Scientist: Our target is an AsnC family transcriptional regulator from Sebaldella, or possibly one domain of it.

Its sequence is: MTEINAILEYLRNNPKATNPEIADSLKIDVNNVKANIGKLKARGYIEVQGQGITRTITVLKEMPVSKHSYKKEIIETMIGKYMEDFEESGTLNDRIEVGKVILRLLEKL

The starting minibinder, 71 residues long, is: MSERARIIRAVIAILERFAARLIRAIREARNGGGGPDAVRQLEIMREQLDVLIPRARRRLRREEEEEEEDD

Here is the predicted structure of the unmutated complex.
Amino acid sequence: MTEINAILEYLRNNPKATNPEIADSLKIDVNNVKANIGKLKARGYIEVQGQGITRTITVLKEMPVSKHSYKKEIIETMIGKYMEDFEESGTLNDRIEVGKVILRLLEKL
Amino acid sequence: MSERARIIRAVIAILERFAARLIRAIREARNGGGGPDAVRQLEIMREQLDVLIPRARRRLRREEEEEEEDD
């Protein structure tokens, strides 16, 4: 069972849980919890309403169980970060190299 | 919706966003005096997306047709 799937399942049953509560309950580093909640939101699995103690998370859809699908989601996250790097590249050559990485990652999807 | 269809939709969305970024990057490189080899490399990437996007849309259509048999 993957950390991101475990977090999504926990939030489905505990929509008001804080990041430290999730981390303690699942024995996951709180920084990983924060990062994975960001990924779940970006990918449309959850909607976040409120902040801190008023936060409520709604689970919009279930995560696929397949390990193949989990790897695909990691690759999608990497592509998102390289897309930002592509826009922010300081030189044309850096932009070209980042674009090549994006294409390589797209082949793995 | 199937897992494969979800992934293919994500791929299409990423390809379309990257195409838009490539178009801007090509324009900026031409206007900023980028070397012809560097501009050509960006153009080759953009042209690859012209093949990849329709291919991904055909894959999605096939996947959606297979999903309709039970309903």

Where do they meet?

Colleague: On a mostly helical face of the target. Ile79, Met83, Phe86, Leu92, Ile96, Gly99, Ile102, Leu103, Leu106 and the loop residue Leu109 form a nonpolar surface, accompanied by polar Ser69, Lys72, Glu76, Glu87, Arg95 and Lys100. The binder lays two helices against it. Every structure and outcome here comes from computation, with nothing measured experimentally. Each trial mutates the best design so far, the incumbent, and is compared with it.

Scientist: What does Arg6Leu/Leu15Trp/Ala38Ile do to the binder?

Colleague: The calculation strongly disfavors it. In the starting binder, Arg6 grazes target Glu73 and Glu76, Leu15 rests on Leu106, and Ala38, in helix 2, meets Leu92. The variant has no reliable placement on the target, so its contacts are unknown. Added bulk at 15 or 38 may be hard to accommodate, but the mutations cannot be separated.

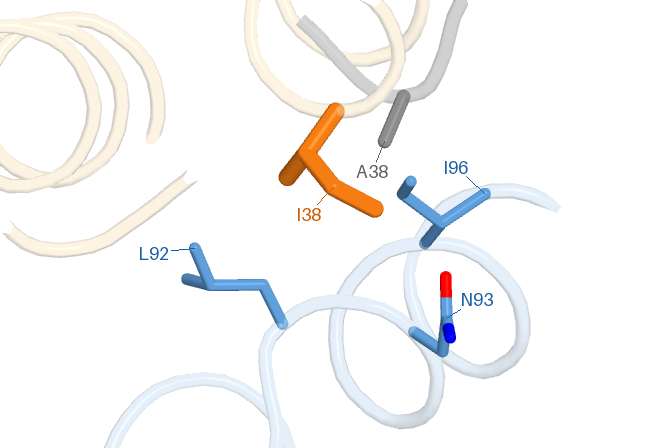
Binder mutation Ala38Ile, old side chain gray and new one orange, with target Leu92, Asn93 and Ile96 in blue. These views use one predicted model apiece and draw its polar contacts as dashes; a bond that most other predictions lack is treated as absent in the text.

Scientist: And Leu22Ser/Glu28Gln/Met45Glu?

Colleague: That is a far poorer predicted binder, with no dependable pose. Binder Leu22 normally touches target Phe86, Glu28 pairs with Arg95, and Met45 covers Ile96, Gly99, Lys100 and Leu103. Losing nonpolar contact, removing a salt bridge and putting a charge against a greasy patch could each contribute.

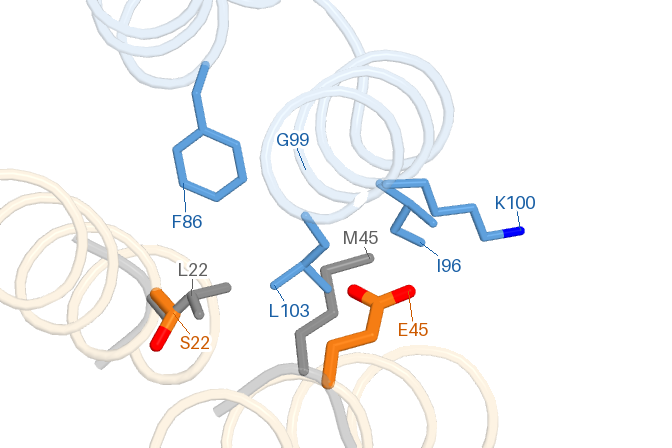
Met45Glu and Leu22Ser, overlaid on the earlier pose, with target Phe86, Ile96, Gly99, Lys100 and Leu103.

Scientist: How does Phe18Leu/Arg24Glu/Ala29Arg fare?

Colleague: It is heavily disfavored, and its position is uncertain. The binder's Phe18 sits centrally, among target Met83, Phe86, Gly99, Ile102 and Leu103, a space leucine may underfill. The other mutations would put a negative charge near target Glu87 and a long, charged side chain where alanine meets Leu92.

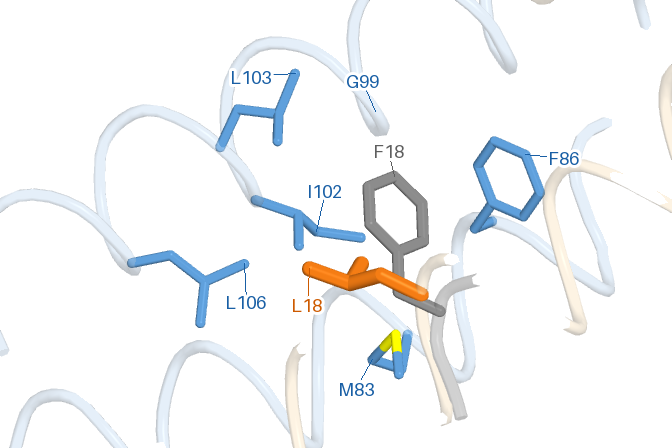
Phe18Leu, overlaid on the earlier pose, with target Met83, Phe86, Gly99, Ile102, Leu103 and Leu106.

Scientist: What about Val11Ile?

Colleague: It makes a poorer predicted binder. Both side chains reach target Leu109 from helix 1. Elsewhere, binder Arg17 gains contact with Met83 while Ile14 loses Ile79, so the extra carbon may shift how the helix sits.

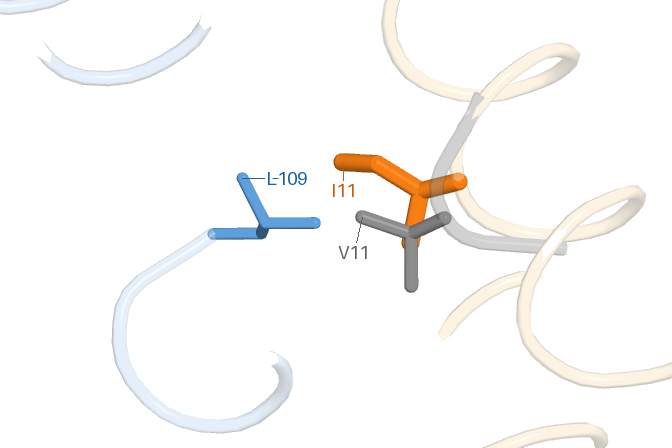
Val11Ile beside target Leu109.

Scientist: What comes of Ile14Ser/Phe18Trp/Leu22Phe?

Colleague: A much poorer predicted binder, which cannot be placed with confidence. Serine would remove most of the nonpolar surface that binder Ile14 offers target Ile79 and Leu106. Larger side chains at 18 and 22 might also crowd each other, since both positions face target Phe86.

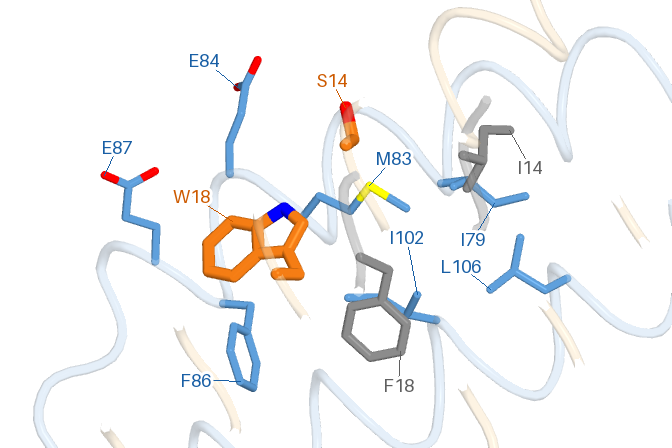
Phe18Trp and Ile14Ser with target Ile79, Met83, Phe86, Ile102 and Leu106.

Scientist: How about Glu28Asp?

Colleague: The calculation disfavors it. Binder Glu28 forms a salt bridge with target Arg95, whereas aspartate finds no lasting partner. Binder Ala25 also loses Arg95, although Arg17 picks up Met83. The charge is unchanged, which suggests that glutamate's longer reach matters.

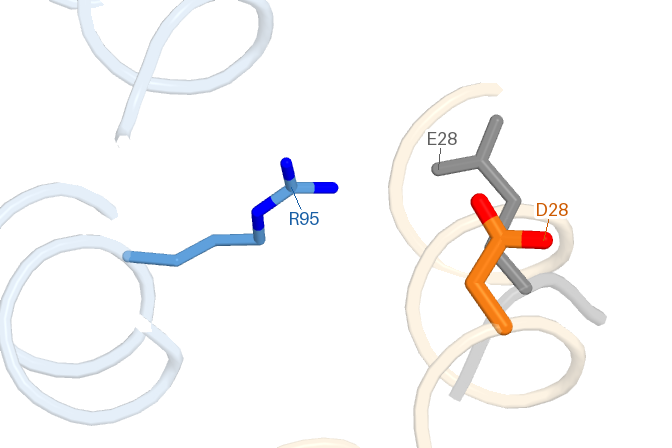
Glu28Asp with target Arg95.

Scientist: And Ile14Phe?

Colleague: This one is strongly disfavored. The binder's isoleucine lies against target Ile79 and Leu106, and with phenylalanine no trustworthy complex emerges. Both are hydrophobic, so the likely problem is the size and shape of the rigid ring.

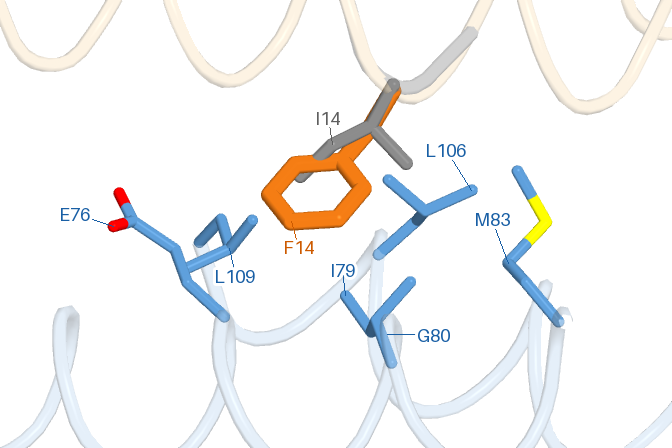
Ile14Phe, overlaid on the earlier pose, with target Ile79, Met83, Leu106 and Leu109.

Scientist: What happens with Ala25Val/Leu42Ile/Gln48Lys?

Colleague: It is a far poorer predicted binder, without a settled pose. Binder Ala25 contacts target Phe86 and Arg95, Leu42 contacts Phe86 and Ile96, and Gln48 skims Leu103. Valine and isoleucine branch close to the backbone, which might disturb the fit around Phe86, though the lysine could also contribute.

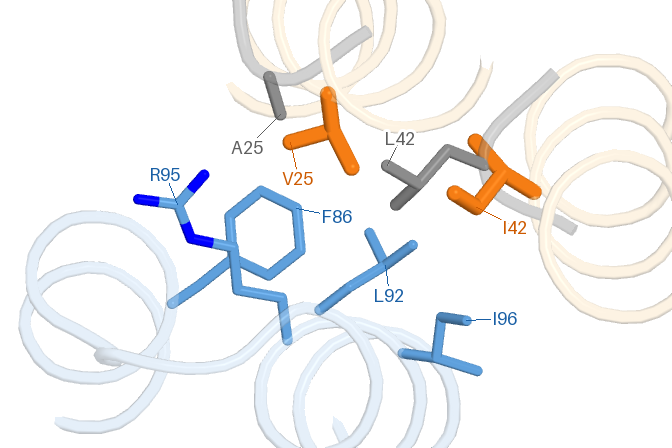
Ala25Val and Leu42Ile with target Phe86, Leu92, Arg95 and Ile96.

Scientist: What about Leu49Val?

Colleague: It is a better predicted binder and becomes the incumbent. This helix 2 position only brushes target Leu103 with either side chain, but binder Ile7 gains a contact with Leu109. The smaller residue may let the helices settle differently; its own contacts do not explain the gain.

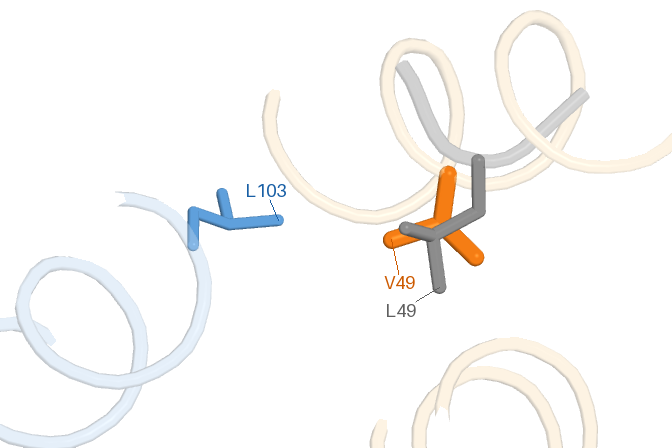
Leu49Val with target Leu103.

Scientist: And Ala38Asp?

Colleague: The calculation is essentially indifferent, so the incumbent keeps alanine. Aspartate retains the contact with target Leu92 and adds Ile96. The extra contact may be offset by the cost of holding a charge beside nonpolar residues.

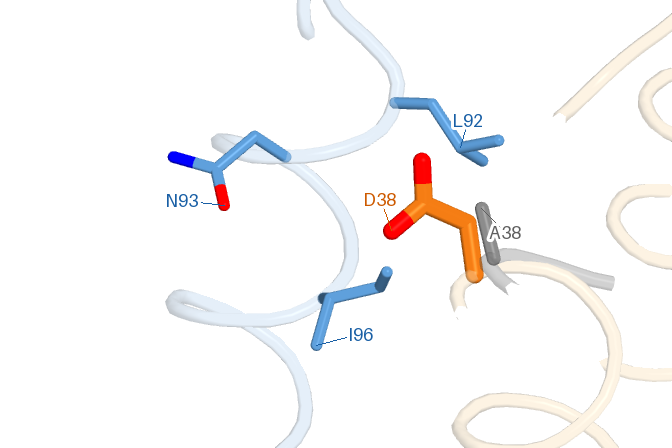
Ala38Asp with target Leu92, Asn93 and Ile96.

Scientist: How does Arg21His/Gly34Met/Gln41Val do?

Colleague: It is sharply disfavored, leaving no credible arrangement to inspect. Binder Arg21 lies across target Met83 and Phe86, hydrogen-bonds to the Met83 backbone and pairs with Glu87. Shorter, mostly neutral histidine is unlikely to do all that. The trial also replaces a flexible loop glycine near target Leu92 and the glutamine resting on Ile96, so the cause stays open.

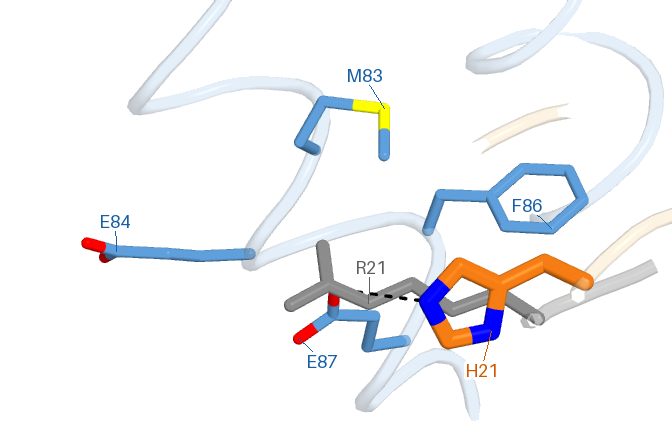
Arg21His with target Met83, Glu84, Phe86 and Glu87.

Scientist: What of Leu22Lys/Arg24Gln/Val49Leu?

Colleague: The result is a much poorer predicted binder whose pose is unresolved. Lysine would bring a charge against target Phe86, and glutamine cannot keep the salt bridge that the incumbent's Arg24 makes with Glu87. Restoring Leu49 also undoes the earlier favored mutation.

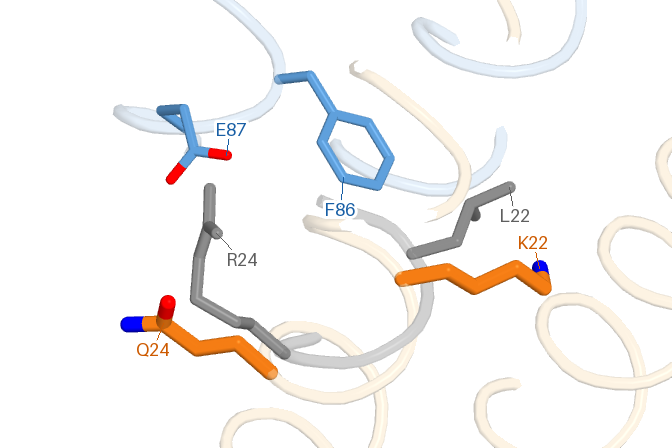
Leu22Lys and Arg24Gln, overlaid on the earlier pose, with target Phe86 and Glu87.

Scientist: And Ala29Leu?

Colleague: The calculation disfavors it by a wide margin. Binder Ala29, late in helix 1, touches target Leu92, and the leucine variant cannot be positioned reliably. Two leucines are chemically compatible, so I infer that there is little room for more than a methyl group.

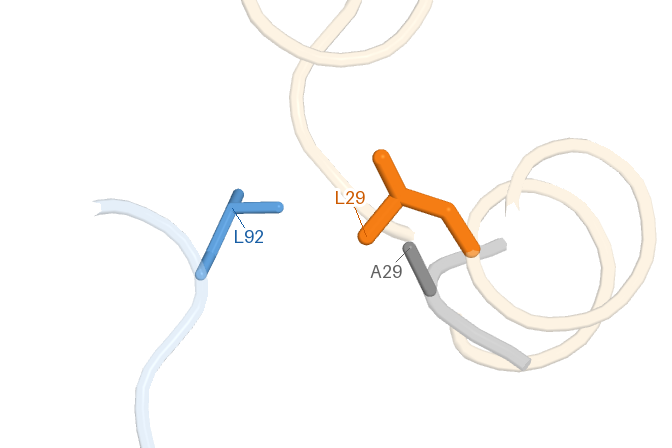
Ala29Leu with target Leu92.

Scientist: What does Ile7Asn/Arg21Ile/Gln41Leu give?

Colleague: A poorer predicted binder. Binder Ile7 contacts target Lys72 and Leu109, while asparagine merely grazes Lys72. Ile21 still touches Met83, Phe86 and Glu87, but without arginine's hydrogen bond or salt bridge, and Leu41 keeps the Ile96 contact. Binder Arg6, Ile14 and Phe18 also lose target Glu76, Ile79 and Gly99, respectively, suggesting a loosening along helix 1.

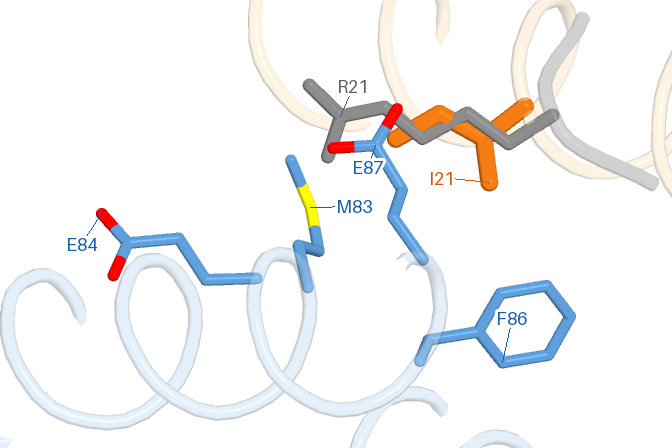
Arg21Ile with target Met83, Glu84, Phe86 and Glu87.

Scientist: How about Arg17Asn/Ala38Asp/Met45Gln?

Colleague: The calculation favors it, and all three mutations join Val49 in the incumbent. Binder position 17 stays in marginal contact with target Met83, and Asp38 again adds Ile96 to Leu92. Gln45 keeps methionine's contacts with Gly99 and Leu103, and trades packing against Ile96 for a hydrogen bond to its backbone. An amide can donate such a bond, unlike the charged glutamate tried earlier. That is a plausible explanation, but only Ala38Asp has a trial of its own, with little effect, so no single mutation earns the credit.

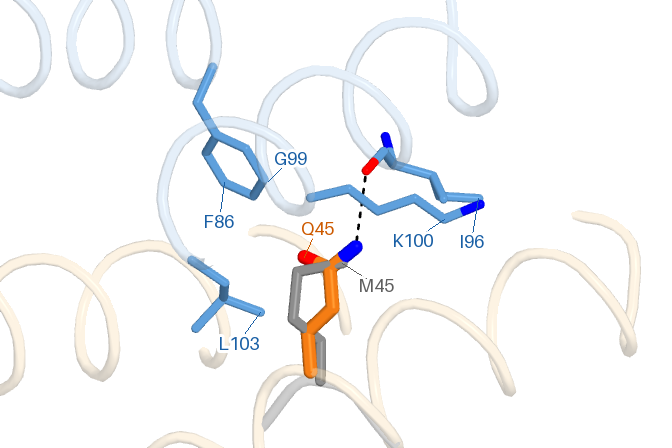
Met45Gln with target Phe86, Ile96, Gly99, Lys100 and Leu103.

Scientist: And Leu52Met?

Colleague: It yields a far poorer predicted binder. Leu52, in helix 2, hardly reaches target Leu103, whereas methionine contacts Leu106 and Glu107. Binder Arg55 gains a salt bridge to Glu107, and Asn17 settles against Met83. However, binder Ile7 loses Leu109 and Ile14 loses Ile79. The new helix 2 contacts may come at the expense of more valuable ones on helix 1.

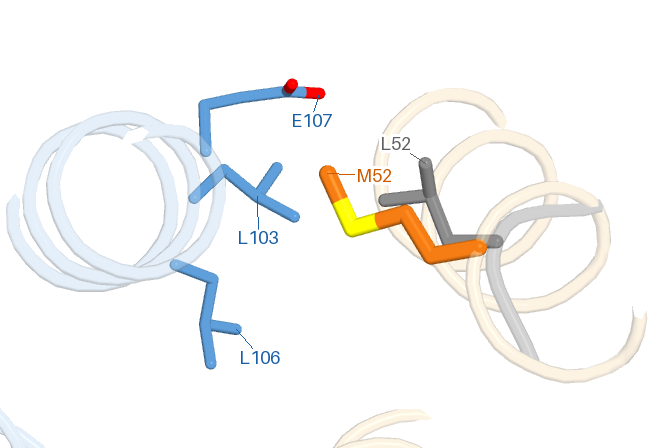
Leu52Met with target Leu103, Leu106 and Glu107.

Scientist: What happens with Arg21Lys/Asp38His/Gln48Asn?

Colleague: It is strongly disfavored, with no convincing pose. Lysine keeps the charge facing target Glu87 but lacks arginine's forked tip, which may be needed to reach the Met83 backbone as well. His38 would put a ring against target Leu92 and Ile96, and Asn48 shortens a side chain already at the fringe of Leu103.

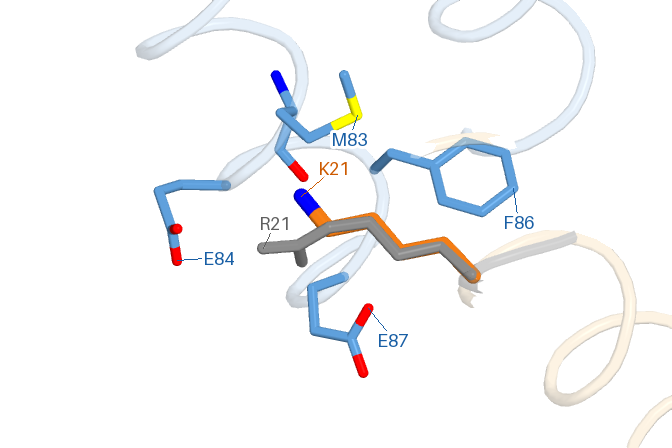
Arg21Lys, overlaid on the earlier pose, with target Met83, Glu84, Phe86 and Glu87.

Scientist: How does Ile14Tyr/Ala25Gln/Leu52Ile fare?

Colleague: It is a much poorer predicted binder, and its contacts cannot be trusted. Tyrosine may crowd target Ile79 and Leu106, as suspected for phenylalanine. Glutamine would also need more room than alanine beside Phe86 and Arg95, while the role of binder position 52, near Leu103, is unclear.

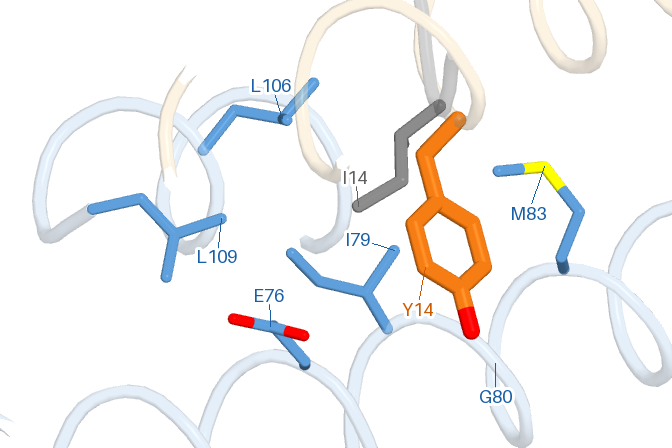
Ile14Tyr, overlaid on the earlier pose, with target Ile79, Met83, Leu106 and Leu109.

Scientist: And Arg21His/Asp38Phe/Leu42Ile?

Colleague: The calculation heavily disfavors it and finds no reliable placement. The binder gives up its arginine by target Met83 and Glu87, adds bulk by Leu92 and Ile96, and reshapes the leucine contacting Phe86, Leu92 and Ile96. Both Arg21His and Leu42Ile recur from disfavored combinations, but neither is ever isolated.

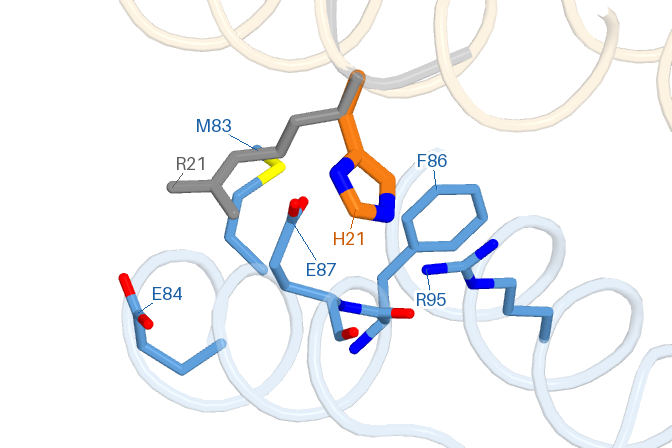
Arg21His, overlaid on the earlier pose, with target Met83, Phe86, Glu87 and Arg95.

Scientist: Which design comes out best overall?

Colleague: The one carrying Arg17Asn/Ala38Asp/Met45Gln/Leu49Val. It is a far better predicted binder than the start, with a confidently modelled interface.

Its sequence is: MSERARIIRAVIAILENFAARLIRAIREARNGGGGPDDVRQLEIQREQVDVLIPRARRRLRREEEEEEEDD

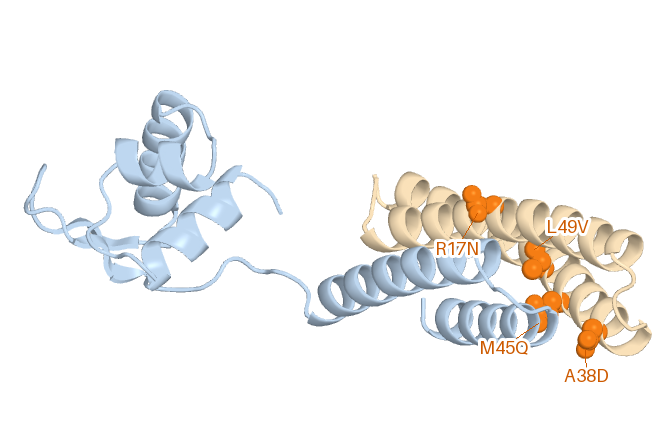
The final complex, target pale blue and binder pale orange, with side chains that differ from the start as orange spheres.

Scientist: So what does this target want from a binder?

Colleague: The predictions favor a closely fitted nonpolar face on binder helix 1: Ile7 and Val11 against target Leu109, Ile14 and Leu15 against Leu106, Phe18 in the central patch, Leu22 on Phe86, and small alanines at 25 and 29. Around it they favor long, charged side chains, with binder Arg6 reaching Glu76, Arg21 and Arg24 reaching Glu87, and Glu28 reaching Arg95. On helix 2, the favored design has Leu42 against target Phe86 and Ile96, a neutral Gln45 bonding to the Ile96 backbone, and a compact Val49. Position 38 accepts alanine or aspartate.

Single mutations argue against extra bulk at binder positions 11, 14 and 29, a shorter acid at 28, and methionine at 52. More tentatively, since the evidence comes from combinations, the predictions favor keeping Phe18, Arg21 and Leu42 and avoiding charge at 22 and 45.